# Redesigning a minibinder for Haloarcula marismortui dihydrofolate reductase 1

The target is dihydrofolate reductase 1 from Haloarcula marismortui.

Target sequence: MTMIPDTELVLVVAADENNVIGLDGGVPWHYPEDVRQYKNRIAGHPIILGRRTFESMKPIPDCYTVVLTSDDRRSADSETVEYATTPQIAVEAAARAGASGAFAGDSAGADSSPPVTYVIGGEAVYDLFLPFAGRVFLSRIHEHNEGDRYFPDLGAEWTELSREPHDGFDVIEYEQASPRPLDDL

Starting binder: MNKGNLGKMTKEEKFEMFLEYYDKIEELAEKVKKDPSLKQELDDAEFLMQYYFPKFVLEFKDELYSQ

In silico complex, binder last:
């Protein structure tokens, strides 16, 4: 039984050909077009991210932001930022925001699909939510870098739905048919 | 902004790139006062600076955002 509205978890990540997603708290590449398309994709949706990712950023406009952290239970001064101490709490917060209409994204008033919650990193947050995600948008950066944070290889259960080529990277949409139920968080 | 591999740059080279974003953001912030249609370009530049240079943003947060 669930007391929360449905949501689909979708990961958004950029990784190079070595699956590097980070080096020294940042990324080793510079492709502004990738970041612009990423920003446009998540706008109007709830997002889940880790504390370190959040601390380096202004509040992301037009997103309900759920910060996953085990170490700190702060009240945010913004009506669009919430701290969550467990993955279950984070998903529940994101699902409530998505059900509100204001953060239902482009699917507001649309078909029967649940609203989308984006998971935007870092490494630990991706590892945690990947088994529960219905989709991944992967920007495959056409570089081979050394790094200290990685995205796992997607297994055979993941099917490529689309691929959009760009200068220096592809944006690839993957899906899996049977993500783990969110109740298993 | 030039394409480049940030992982191969020195800290000084990365700081110069960060300052280029900062200078562009300052310029756009003034232009938006006269032309609000530039707001999206300003927001994108701010997001890019945060995304690519999080350590510099974090280290200089008080200087960047205190007025």

Every structure and outcome here comes from computation, not measurement.

## The N-terminal loop and helix 2

The starting binder is our first reference. Its N2 and G7 use their backbones to hydrogen-bond with target H30 and P28, respectively. Is the N2T/G7W mutant predicted to bind more strongly?

Prediction: No, it appears to bind more weakly. Both bonds survive and W7 reaches target E146, but binder F47 loses target I60. The bulky tryptophan may shift the fit, though neither substitution is tested alone.

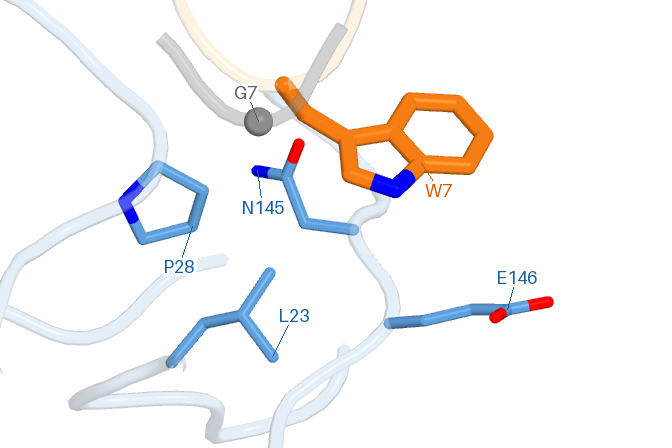
G7W near target P28 and E146, with the old side chain gray, the new one orange and target residues blue. In every panel, a dashed line is a polar contact in that particular model; the text goes by what most predictions agree on, which may be fewer bonds.

Binder E46 forms a salt bridge with target K58, while Q50 bonds to that lysine's backbone. Which way does binding move with N2S/E46W/Q50M?

Prediction: No real change. S2 keeps its backbone bond, and W46 and M50 lie against target K58, perhaps making up for the lost polar contacts.

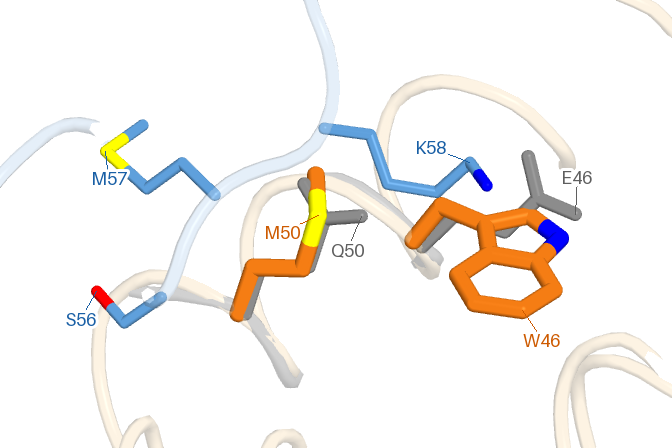
Q50M and E46W beside target M57 and K58.

Binder K3 pairs with target D167, G4 grazes target W29 and H30, and E26 has no lasting partner. What does K3N/G4K/E26Q do to binding?

Prediction: Binding becomes slightly stronger, and this mutant becomes the reference. N3 rests on target Y31, and K4 bonds backbone to backbone with target H30, which may seat the loop better.

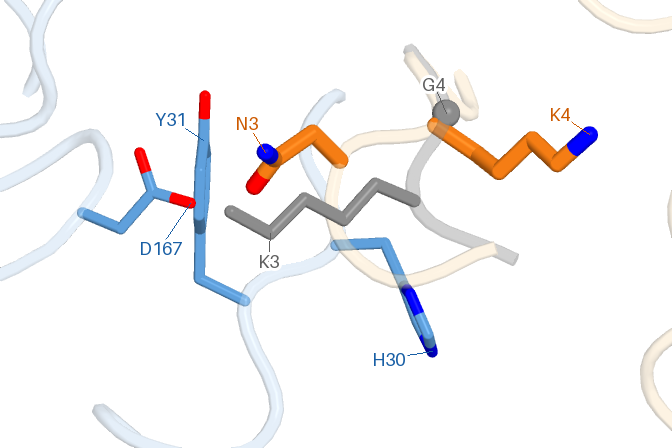
K3N and G4K with target H30, Y31 and D167.

Binder N2 bonds to target H30, and Y65 brushes target K58. How would the binder fare with N2D/Y65F?

Prediction: Likely on par with the reference. D2 retains the bond, which needs only its backbone, and F65 gives up a marginal contact.

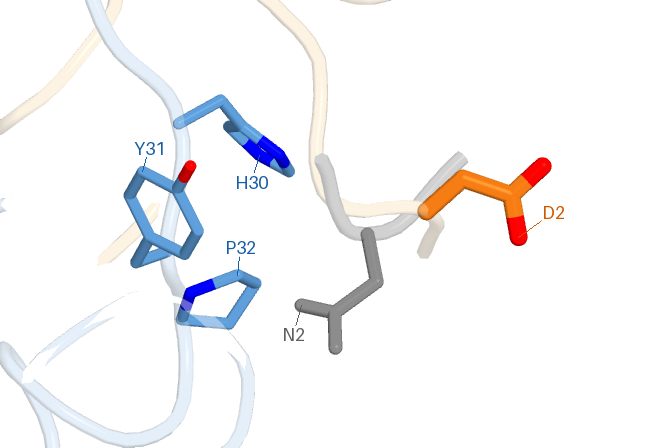
N2D near target H30, Y31 and P32.

Binder N3 leans on target Y31. Does N3F weaken or strengthen the grip?

Prediction: Neither. F3 only skims target H30, but binder K4 picks up target Y31 and D167, possibly compensating.

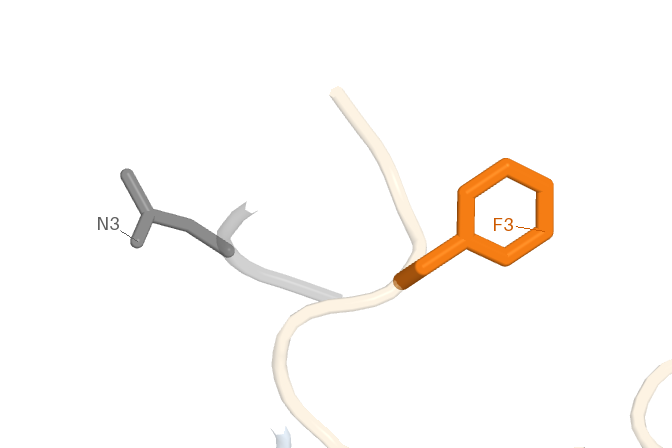
N3F, with the old binder laid onto the new pose.

## Contacts across the helices and loop

Binder M17 touches target H30, D44 pairs with target K39, and Y65 grazes target K58. Is M17Q/D44E/Y65T predicted to bind more strongly?

Prediction: No, it appears comparable. Q17 and T65 make no lasting contact, while the longer E44 pairs with target R36, plausibly an even trade of salt bridges.

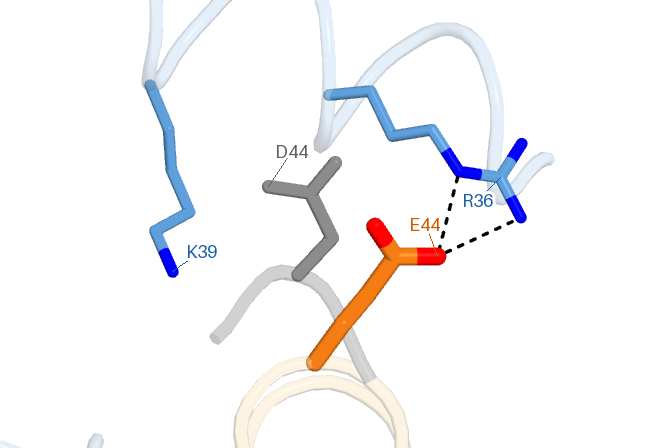
D44E with target R36 and K39.

Binder M1 lies against target H30 and bonds to it, N3 touches target Y31, and Q40 skims target K39 and N40. Which way does M1Q/N3M/Q40Y move binding?

Prediction: Downward. Q1 and M3 still touch the target and Y40 hardly does, but positions 1 and 4 lose their backbone bonds to target H30, which may loosen the loop.

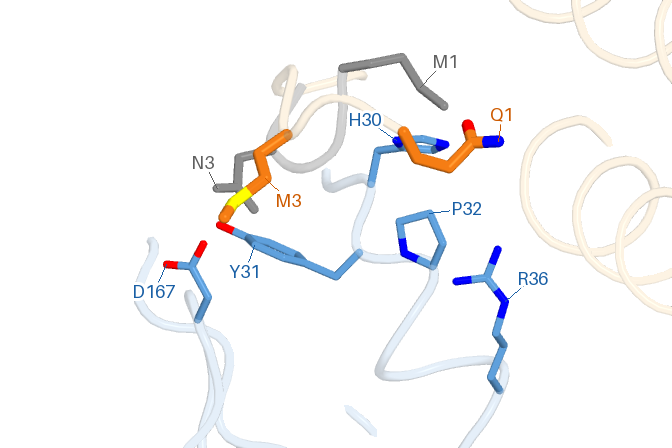
N3M and M1Q near target H30, Y31, P32 and D167.

Binder M1 and N2 both bond to target H30, and P54 rests on target S56. What follows from M1Q/N2V/P54S?

Prediction: Binding becomes weaker. V2 keeps its bond, but Q1 and S54 make only glancing contact. Lost packing at either site could be responsible.

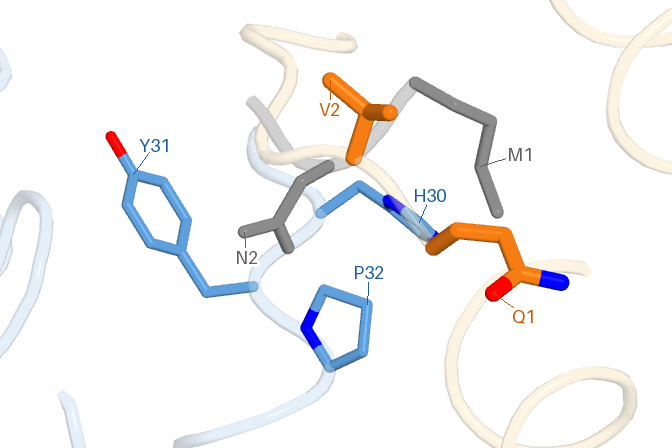
N2V and M1Q beside target H30, Y31 and P32.

Binder L6 nestles against target P28, W29 and H30, sharing a backbone bond with the proline. How would L6Y fare together with M1Q and P54N?

Prediction: Likely far worse than the reference. Q1 bonds to target H30 and N54 to target S56, but positions 4 and 6 lose their backbone pairing. Tyrosine may be too large here, although its effect is not isolated.

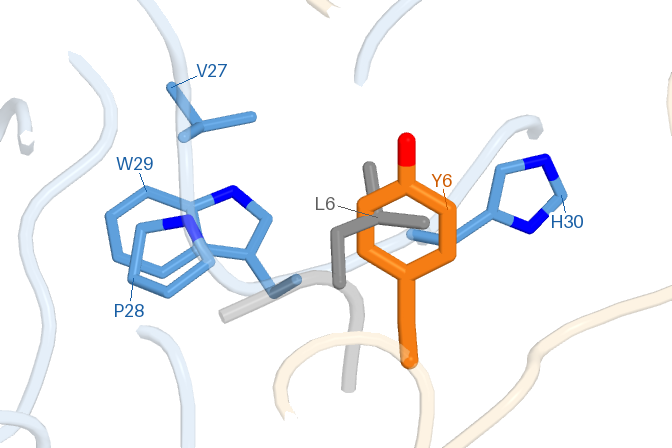
L6Y against target P28, W29 and H30.

Binder K55 lies on target D24 and bonds to its backbone, while Q40 sits at the interface's fringe. Does Q40T/K55N loosen or tighten the grip?

Prediction: The grip is essentially unchanged. T40 has no steady partner, and N55 preserves the bond, suggesting that lysine's charge is dispensable.

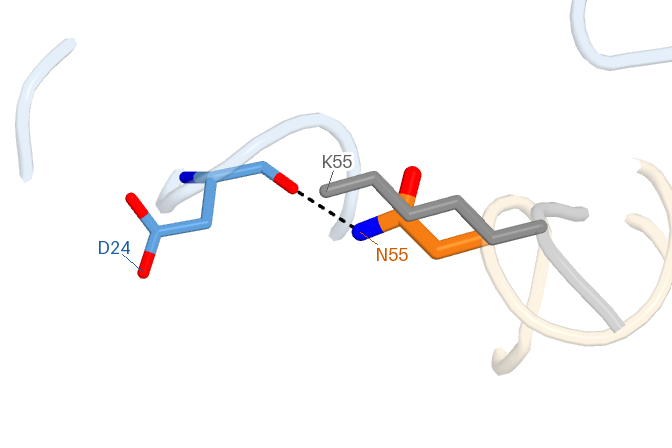
K55N beside target D24.

## Helix 2 at target V35 and Y38

Binder Y51 sits against target V35 and Y38. Is Y51L predicted to bind more strongly?

Prediction: No, it appears weaker. L51 contacts target G26 and V27 instead, and binder N5 loses its bonds to target E143 and N145. The binder seems to settle into a less favorable position.

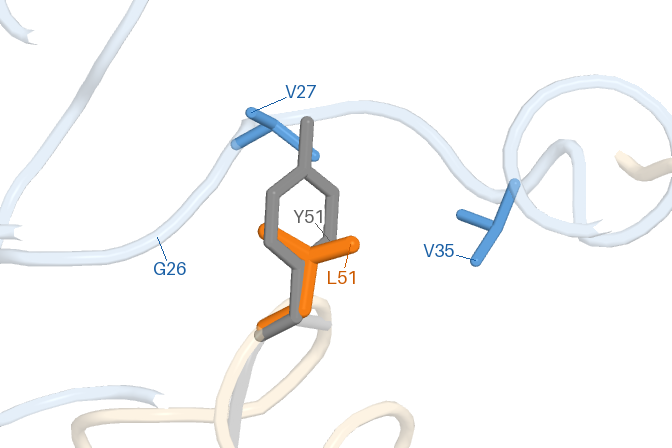
Y51L near target G26, V27 and V35, with the old binder laid onto the new pose.

Next to Y51, binder Y52 touches target V27, H30 and V35 and bonds to the backbone of target Y31. In which direction does Y51N/Y52F take binding?

Prediction: Upward, and both substitutions join the reference. N51 keeps target V35, while F52 loses the bond but adds packing with target W29, Y31 and P32. A smaller neighbor may let the ring settle more snugly, though credit belongs to the pair.

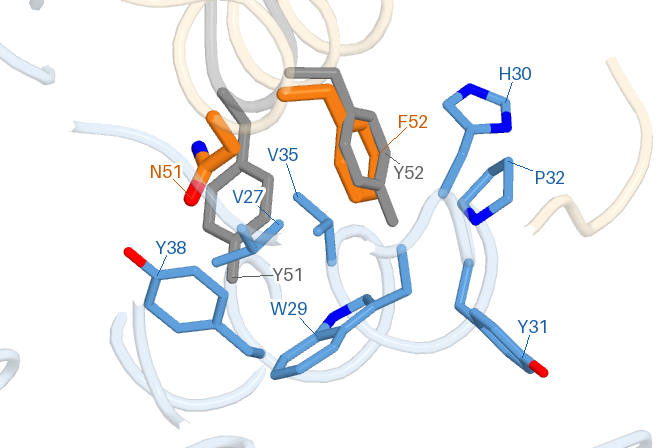
Y52F and Y51N among target V27, W29, Y31, P32, V35 and Y38.

## The loop tip and outer helix positions

Binder N2 still bonds to target H30 through its backbone. What does N2G do to binding?

Prediction: Binding becomes slightly stronger, so G2 is carried forward. The contacts are unchanged and do not explain the gain.

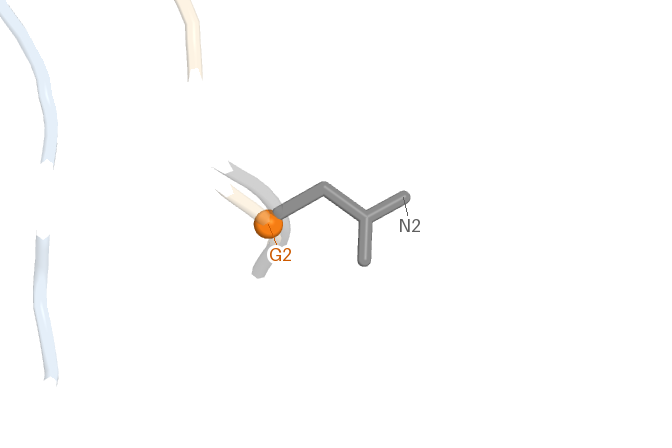
N2G in the binder.

Binder F15 and E16, in helix 1, make no lasting target contact. How would F15K/E16A fare?

Prediction: Likely level with the reference. Neither replacement engages the target, which probably explains the tolerance.

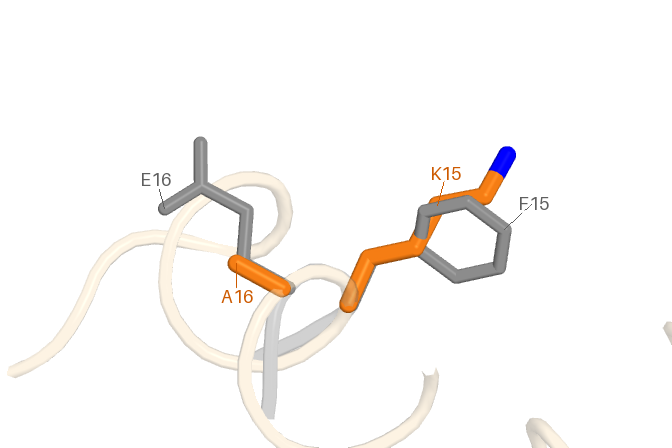
F15K and E16A in the binder.

The binder's own K39, in helix 2, also lacks a steady partner. Does K39Q weaken or strengthen the grip?

Prediction: Neither. Q39 is similarly unengaged, so this charge seems to matter little.

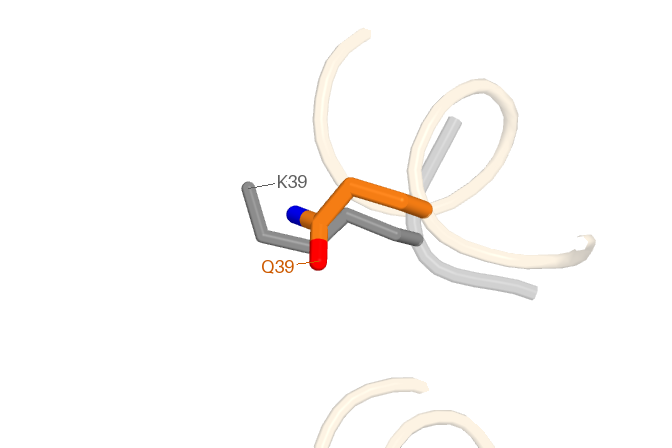
K39Q in the binder.

## Around target E143, N145 and H30

Binder N5 hydrogen-bonds to target E143 and N145. Is N5K predicted to bind more strongly?

Prediction: No, it appears comparable. K5 loses those bonds but still lies against target E143, whose opposite charge may compensate.

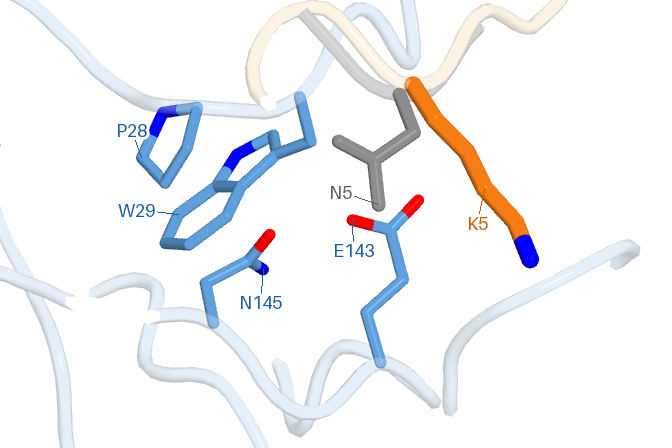
N5K near target E143 and N145.

In the current reference, N51 touches target V35 and Y38 and hydrogen-bonds to the latter. Which way does binding go when N51M accompanies the loop substitution N5W?

Prediction: Downward. W5 keeps a bond to target N145 but not E143, and M51 packs without bonding to target Y38. As with leucine, a nonpolar chain may suit position 51 poorly, but W5 could share the blame.

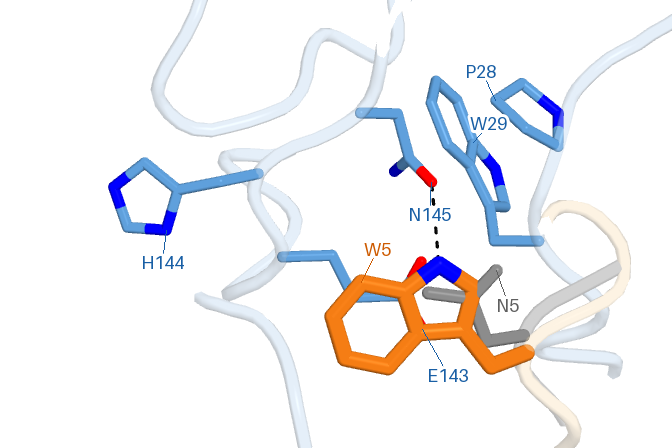
N5W near target E143, H144 and N145.

Binder N5, E46 and K55 make polar contacts with target E143/N145, K58 and D24, respectively. What is the consequence of N5K/E46Q/K55A?

Prediction: Binding becomes far weaker. K5 still touches target E143, Q46 loses the salt bridge, and A55 merely rests on target G25. Since N5K alone is tolerated, the other substitutions, or the accumulated loss of polar contacts, are the likely cause.

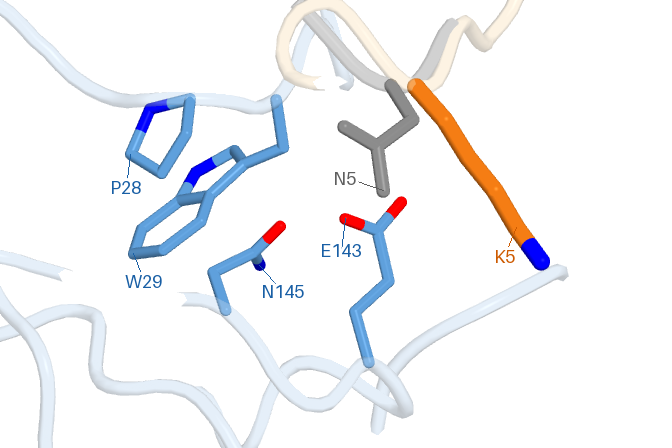
N5K with target P28, W29, E143 and N145.

Binder K4 pairs its backbone with target H30, T10 has no steady contact, and F52 fills the patch around target W29 and V35. How would K4G/T10S/F52Y fare?

Prediction: Likely on par with the reference. G4 keeps the backbone bond, S10 stays unengaged, and Y52 trades contact with target P32 for a bond to target Y31's backbone. Either ring appears to fit.

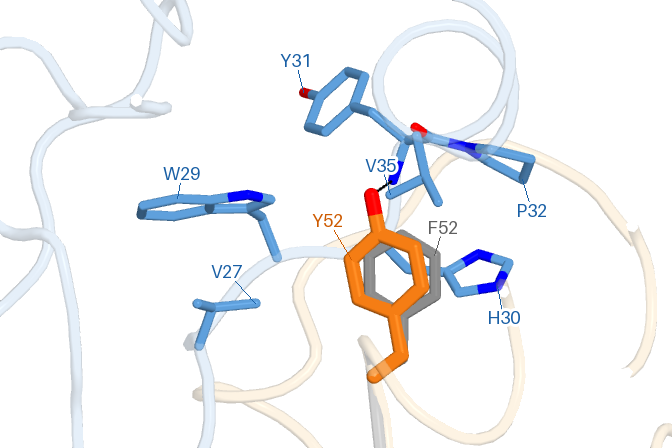
F52Y among target V27, W29, H30, Y31, P32 and V35.

## What this target wants

The best design carries N2G, K3N, G4K, E26Q, Y51N and Y52F. Its interface is confidently modelled, and it is predicted to bind far better than the start.

Final binder: MGNKNLGKMTKEEKFEMFLEYYDKIQELAEKVKKDPSLKQELDDAEFLMQNFFPKFVLEFKDELYSQ

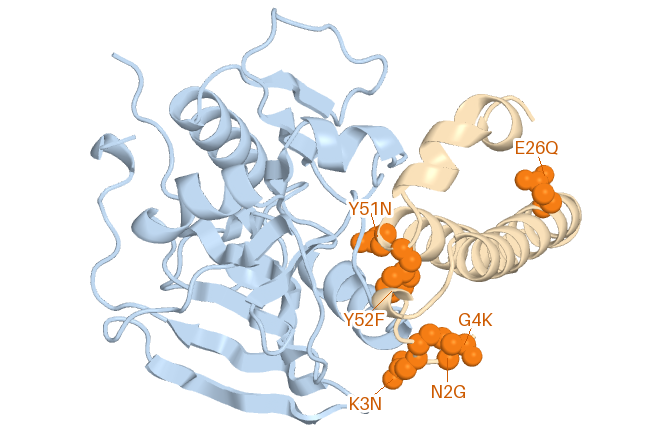
The final complex, with the target pale blue, the binder pale orange and side chains that differ from the start as orange spheres.

The predictions favor an N-terminal loop whose backbone pairs with target P28 and H30. Glycine has a slight edge at binder position 2, and positions 3 to 5 accept some variety. Keeping M1, L6 and G7 looks prudent, as does keeping P54 in helix 3, although these are only replaced in combinations.

On helix 2, the favored design covers the surface around target V35 with nonpolar F47 and L48, both untested, and an aromatic ring at 52. Small, polar N51 does well beside that ring. Around this core, binder acids at 44 and 46 meet target K39 and K58, and a hydrogen-bond donor at 55 reaches target D24.

The predictions argue against leucine at 51 and, less certainly, against methionine there or bulky rings at 6 and 7. They also disfavor stripping several polar contacts at once with little packing to replace them.